# Varying a minibinder against UPF0102 protein AN908_16130

Our target is the Actinomycetes UPF0102 protein AN908_16130, or possibly one domain of it: MTHSLSRSQIGSRGEELAADYLRQHEFTILDRNWRCRYGEIDIVVSRGELLVFVEVKTRTGEGFGTPAEAVTYTKLRRLRRLAGIWLAAQRGSWSSVRIDVIEVRLGGAAPEITHIHGVG

We start from this 66-residue helical minibinder: MSKEIIDAVFLGTPEEKFNGLLKAIKVSKKMTKEERNAFLAEMEKEYPDKSEGLDFLRWVIAVLNQ

Modelled complex:
Amino acid sequence: MTHSLSRSQIGSRGEELAADYLRQHEFTILDRNWRCRYGEIDIVVSRGELLVFVEVKTRTGEGFGTPAEAVTYTKLRRLRRLAGIWLAAQRGSWSSVRIDVIEVRLGGAAPEITHIHGVG
Amino acid sequence: MSKEIIDAVFLGTPEEKFNGLLKAIKVSKKMTKEERNAFLAEMEKEYPDKSEGLDFLRWVIAVLNQ
């Protein structure tokens, strides 16, 4: 692997770019790669009273599906369950909660970030 | 637990259900373990065929009771 990224490296690069994007938009990162026995949440952020669970999708070109189609009904149900479990384990509270997708597209002149609010 | 929250959890649109469950979590955190268990038992009696909402409440209450 002299001039290319592995799938794991592509995913890690995309997640870091998503985290940077979120920080630039004044979100505070509360958790990254949080796991329980039922699955994983990529990034959890807050901004004021808003809590956001973020799914990160990284692609290196014309990938499969669109950003809206990248989160299936089944995946969204799983994310909602994981979000509830995460919240039950926290001491904090938030008045508004949302699930977002951030798509990171690599392979062009610069990374392209698409932030899709409130998927569902 | 208010009727409004319960109705959202069991009868709402997908978005209303999610928001209702978040409110239910907030209220449940302020309960004792005994109160949480009694609430879940009541919901299981009132909504025996609403398995998705019940499954979520079971998981959340199990976490809170730890």

Let's look at the site. A target helix presents the positively charged R77, R80 and R81, then a largely nonpolar stretch of A83, G84, I85, L87, A88 and A89. Nearby are the target's strand residues V97 and I99, and loops carrying R37, Y38, Q90, G92, W94, S95 and G120.

Every structure here is predicted, and every outcome is computed from those models rather than measured. In each trial we mutate the binder and compare it with the baseline, the best design so far.

## Trial 1: I25V

We first shorten I25, on binder helix 2. The starting design has no reliable placement on the target, so we cannot say what it touches. The calculation disfavors the mutation. The variant's placement is also uncertain, leaving no contacts to explain why.

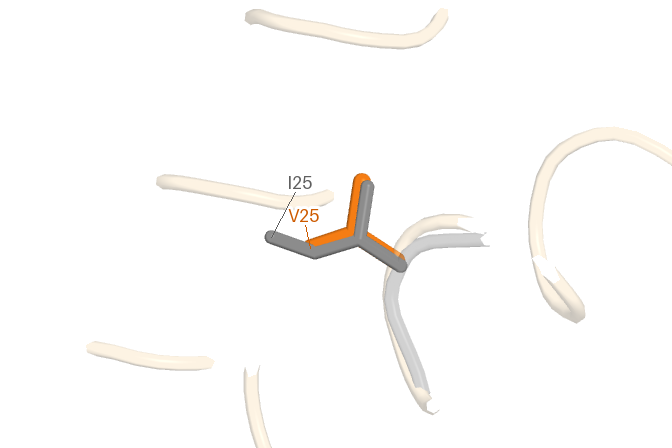
I25V, with the old binder laid onto the new pose, the old side chain gray and the new orange; target residues, blue elsewhere, are too distant to draw. Here and below, any dashes link polar atoms that lie close in one sampled model; the text counts only contacts that most of the models share.

## Trial 2: K29F

Further along helix 2, we replace the charged K29, whose partners are likewise unknown, with an aromatic ring. This is disfavored too. Neither version docks convincingly, so the cause stays open.

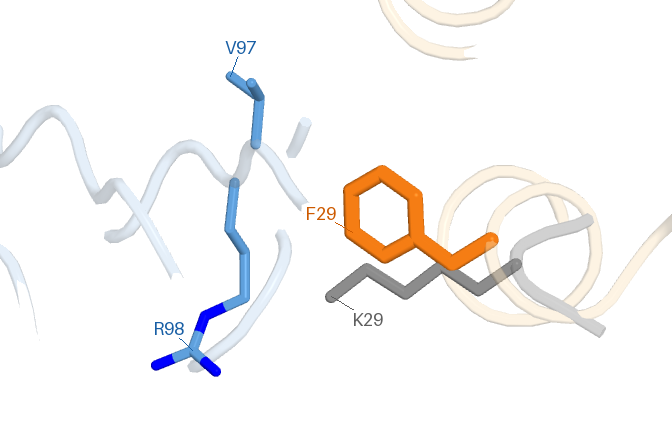
K29F beside target V97 and R98, with the old binder laid onto the new pose.

## Trial 3: L22K

Now we put a charge in place of the binder's nonpolar L22, again without known contacts. The variant is disfavored. It has no dependable pose to interpret, and the starting design remains our baseline.

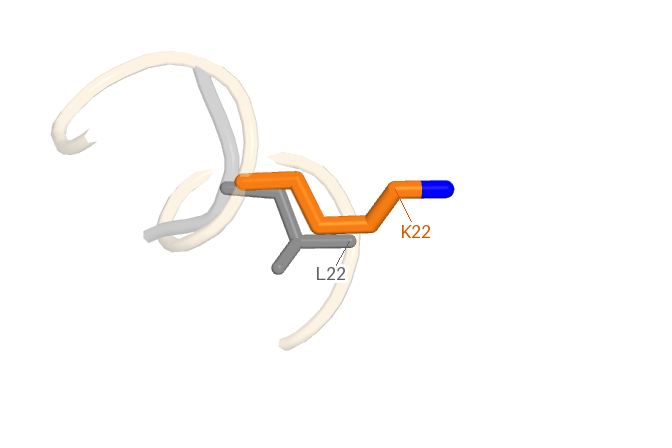
L22K, with the old binder laid onto the new pose and no target residue near enough to draw.

## Trial 4: N19Q

N19, also on helix 2 and without an assigned partner, grows by one methylene while keeping its amide. The calculation favors this, and N19Q becomes the baseline. We now have a readable complex, in which binder Q19 grazes target V97. Extra reach may help the amide approach that strand, though so light a contact is a thin explanation.

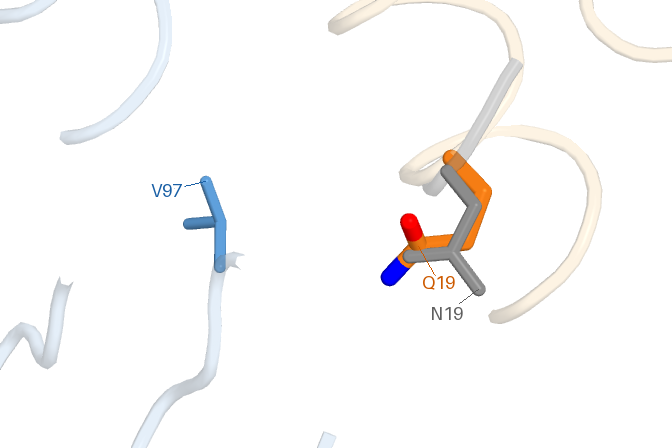
N19Q beside target V97.

## Trial 5: I25V

With Q19 in place, we revisit binder I25, which rests against target G84, L87 and A88. Valine is strongly disfavored here. The model no longer places the binder reliably. Perhaps, in this particular background, the shorter side chain cannot sit snugly against the helix.

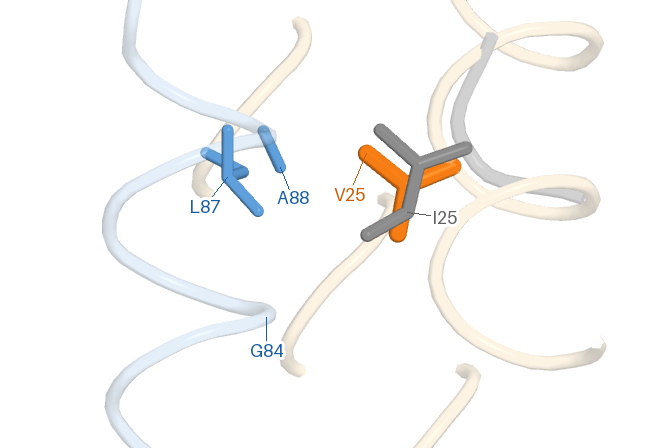
I25V near target G84, L87 and A88, with the variant laid onto the earlier design's pose.

## Trial 6: E52H

Over on binder helix 4, E52 forms a salt bridge with target R77. Swapping it for histidine is disfavored by the calculation. The pose becomes uncertain, plausibly because a mostly neutral ring cannot match a carboxylate's attraction to arginine.

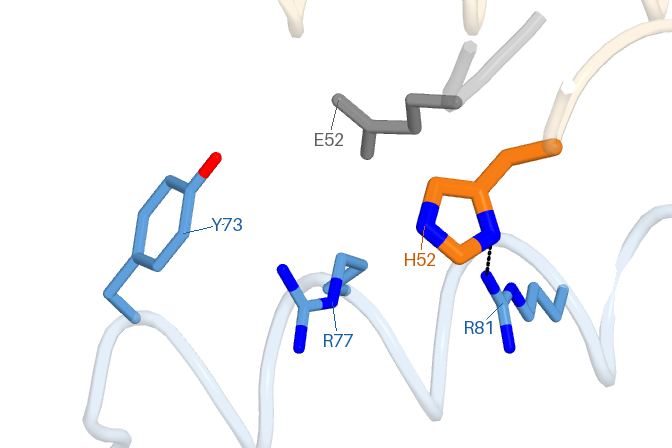
E52H with target Y73, R77 and R81.

## Trial 7: K26V

K26, on binder helix 2, hydrogen-bonds to the backbone of target W94. We try valine, and the calculation disfavors it. V26 finds no consistent partner, although binder L22 picks up packing against target L87. A short, nonpolar side chain probably lacks both the reach and the donor this loop calls for.

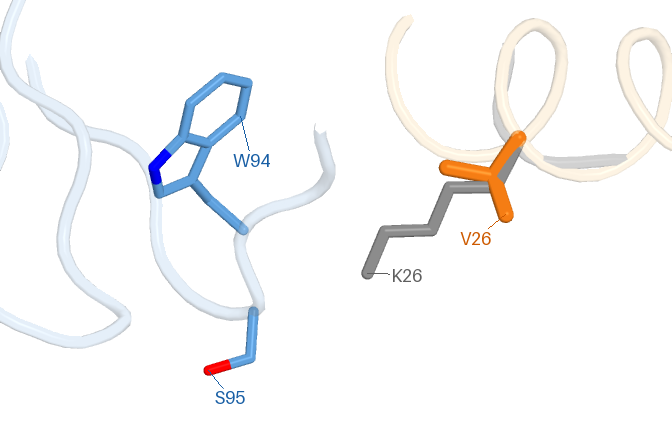
K26V with target W94 and S95.

## Trial 8: F56N

On helix 4, the binder's F56 lies against target R81, and we exchange its ring for a small amide. This mutation is favored, making N19Q+F56N the baseline. N56 hydrogen-bonds to that arginine, while binder E52 loses its salt bridge to target R77. A polar partner seems to suit R81 well enough to offset the loss.

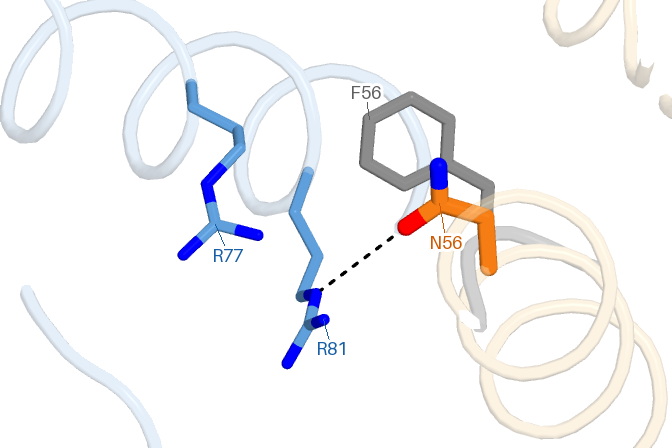
F56N with target R77 and R81.

## Trial 9: K26M

In this baseline, binder K26 only brushes target W94. Methionine keeps much of its length but drops the charge. The calculation disfavors the swap. M26 does pack against target S93, but like valine it has no side-chain donor, which may be what both replacements are missing.

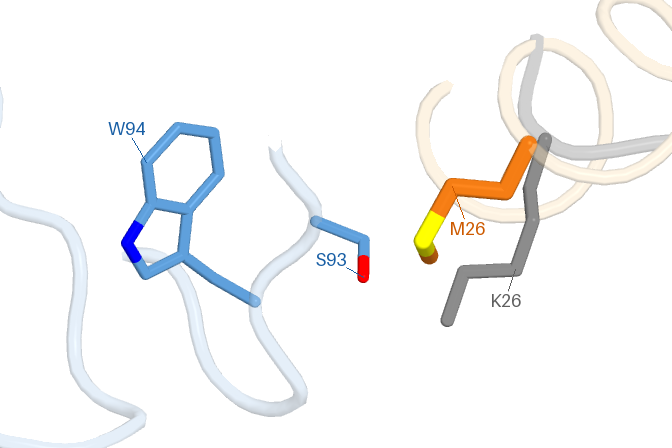
K26M with target S93 and W94.

## Trial 10: L64H

Near the end of binder helix 4, L64 sits against target A88. Histidine at this position is strongly disfavored, and no trustworthy pose remains. Alanine's methyl group offers no hydrogen bond, so it is probably a poor neighbor for a polar ring.

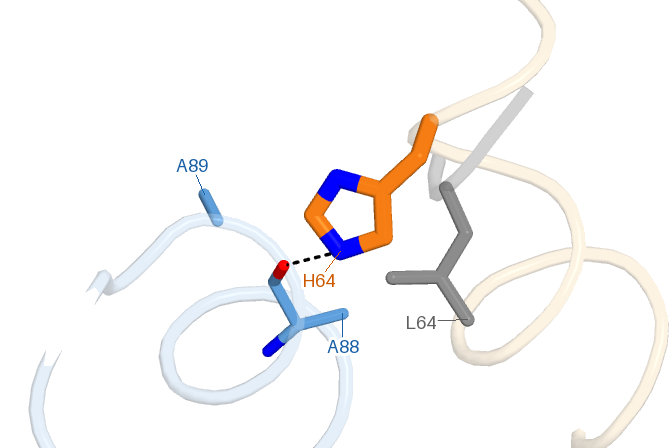
L64H with target A88 and A89.

## Trial 11: P14W

P14, at the beginning of binder helix 2, makes glancing contact with target Y73 and R80. We substitute tryptophan, which the calculation disfavors by a wide margin. The docking turns uncertain. The large ring may crowd the interface, or proline may help start the helix; the contacts cannot tell us which.

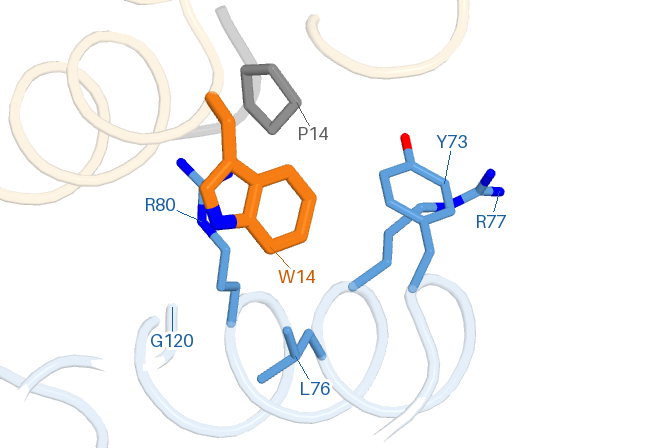
P14W with target Y73, L76, R77, R80 and G120.

## Trial 12: F18V

One turn along, binder F18 nestles among target R80, A83, V97 and I99. Cutting it down to valine is heavily disfavored. The binder loses its well-defined position, presumably because valine, though hydrophobic, is too small to span the space between the target's helix and strand.

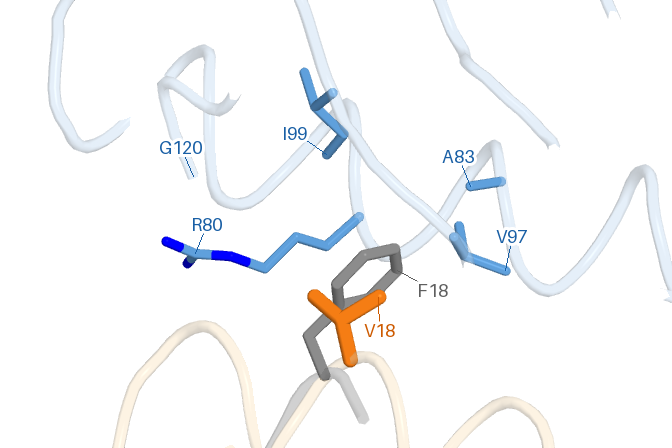
F18V with target R80, A83, V97, I99 and G120.

## Trial 13: L22R

We return to binder L22, now packed against target L87 and V97, and try arginine. The calculation strongly disfavors it and finds no convincing pose. Burying a charge against those nonpolar side chains is likely costly, a reading consistent with the earlier lysine result.

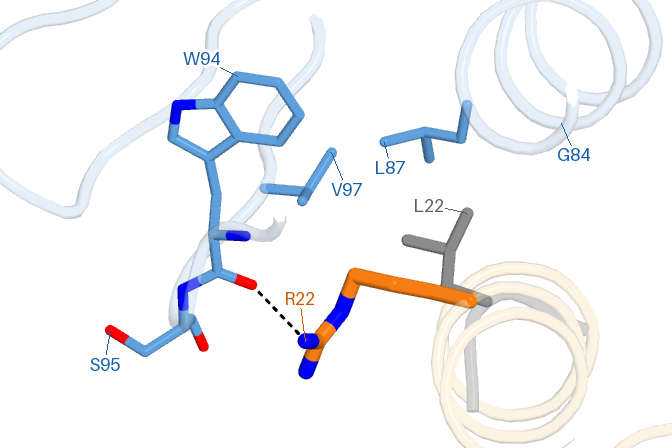
L22R with target G84, L87, W94, S95 and V97.

## Trial 14: I25V

In the N19Q+F56N baseline, binder I25 contacts target G84 and A88. We again trim it to valine. The mutation is strongly favored, and we carry it forward.

V25 meets target G84, L87 and A88, and contacts shift elsewhere. Binder V60 now packs against target G84 and I85, and binder E52 regains target R77. Meanwhile, binder E15 and D55 lose their respective salt bridges to target R80 and R81, and binder F18 loses contact with target V97.

Notice that only F56N separates this variant from the one in trial 5. With that bulky ring gone, a smaller residue at 25 may let both binder helices settle differently against the target.

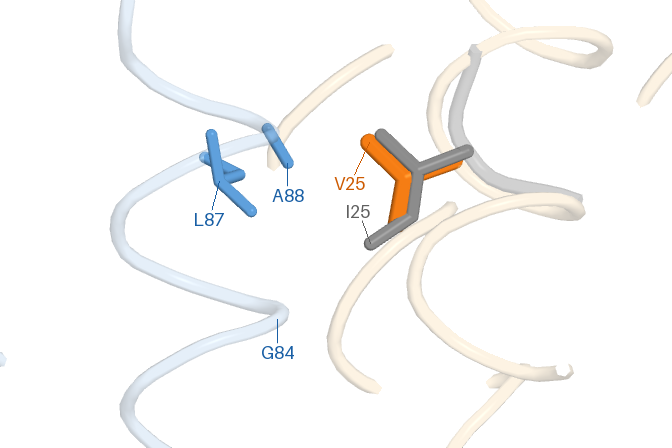
I25V with target G84, L87 and A88.

## Trial 15: N56L

Binder N56 hydrogen-bonds to target R81, and leucine offers a similar size without the polarity. It is strongly disfavored by the calculation. L56 merely packs against the arginine, and binder V60 loses target I85. Together with the phenylalanine comparison, this suggests that hydrogen bonding matters more here than nonpolar contact.

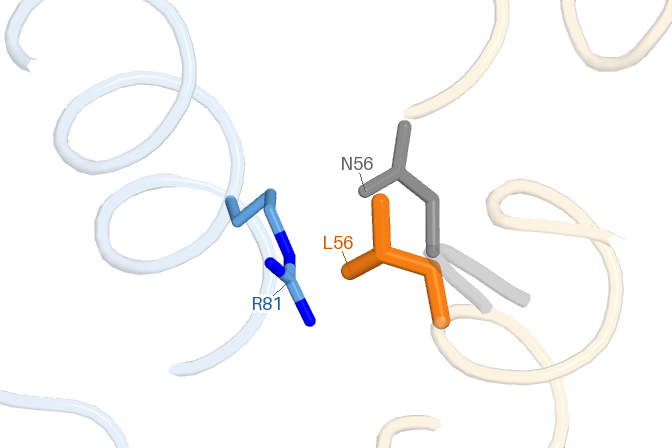
N56L beside target R81.

## Trial 16: E52S

Binder E52 both lies along target R77 and pairs with its charge. We shorten it to serine, and the calculation disfavors that heavily. S52 holds no lasting contact, while binder W59 loses target R37 and binder V60 loses target I85. Glutamate's length and charge may help position the whole of helix 4.

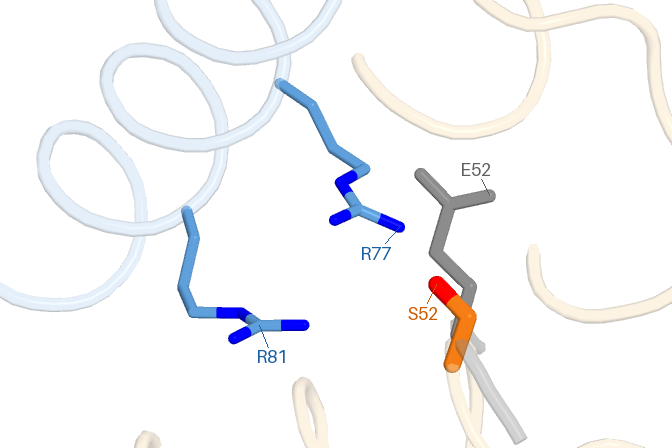
E52S with target R77 and R81.

## The design with N19Q+I25V+F56N

The best design of the series is N19Q+I25V+F56N, strongly favored over the start and with a confidently predicted interface.

Here is its sequence: MSKEIIDAVFLGTPEEKFQGLLKAVKVSKKMTKEERNAFLAEMEKEYPDKSEGLDNLRWVIAVLNQ

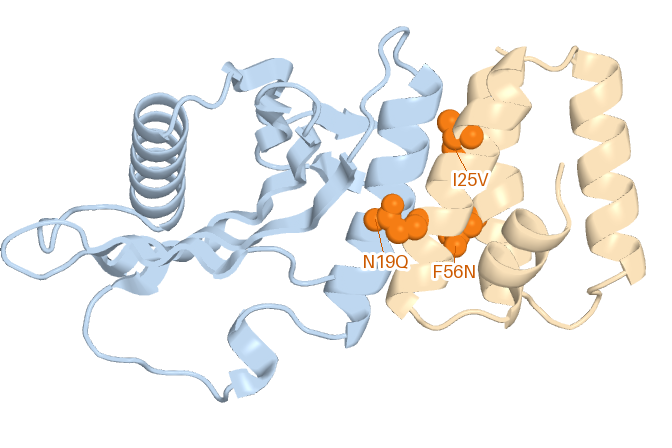
The whole final complex, with the target pale blue, the binder pale orange and the side chains of N19Q+I25V+F56N as orange spheres.

So what does this target want? The predictions favor a nonpolar center, with a large ring at binder position 18 and leucines at 22 and 64. Valine is preferred at 25, opposite target G84, L87 and A88, but only in the background containing N56. Binder W59, V60 and V63 extend the modeled packing, though no trial tests them.

Around that center, the predictions favor polar side chains with suitable reach. Binder Q19 hydrogen-bonds to the target backbone at V97, binder K26 does so at W94, and binder K29 at L87 and Q90. Target R77 is best matched by glutamate at binder position 52, and target R81 by asparagine at 56.

To stay with what the predictions favor, avoid shrinking binder F18, placing a positive charge at 22, or putting histidine at 64 or tryptophan at 14. Avoid nonpolar replacements at 26, 29 and 56, and keep the negative charge at 52.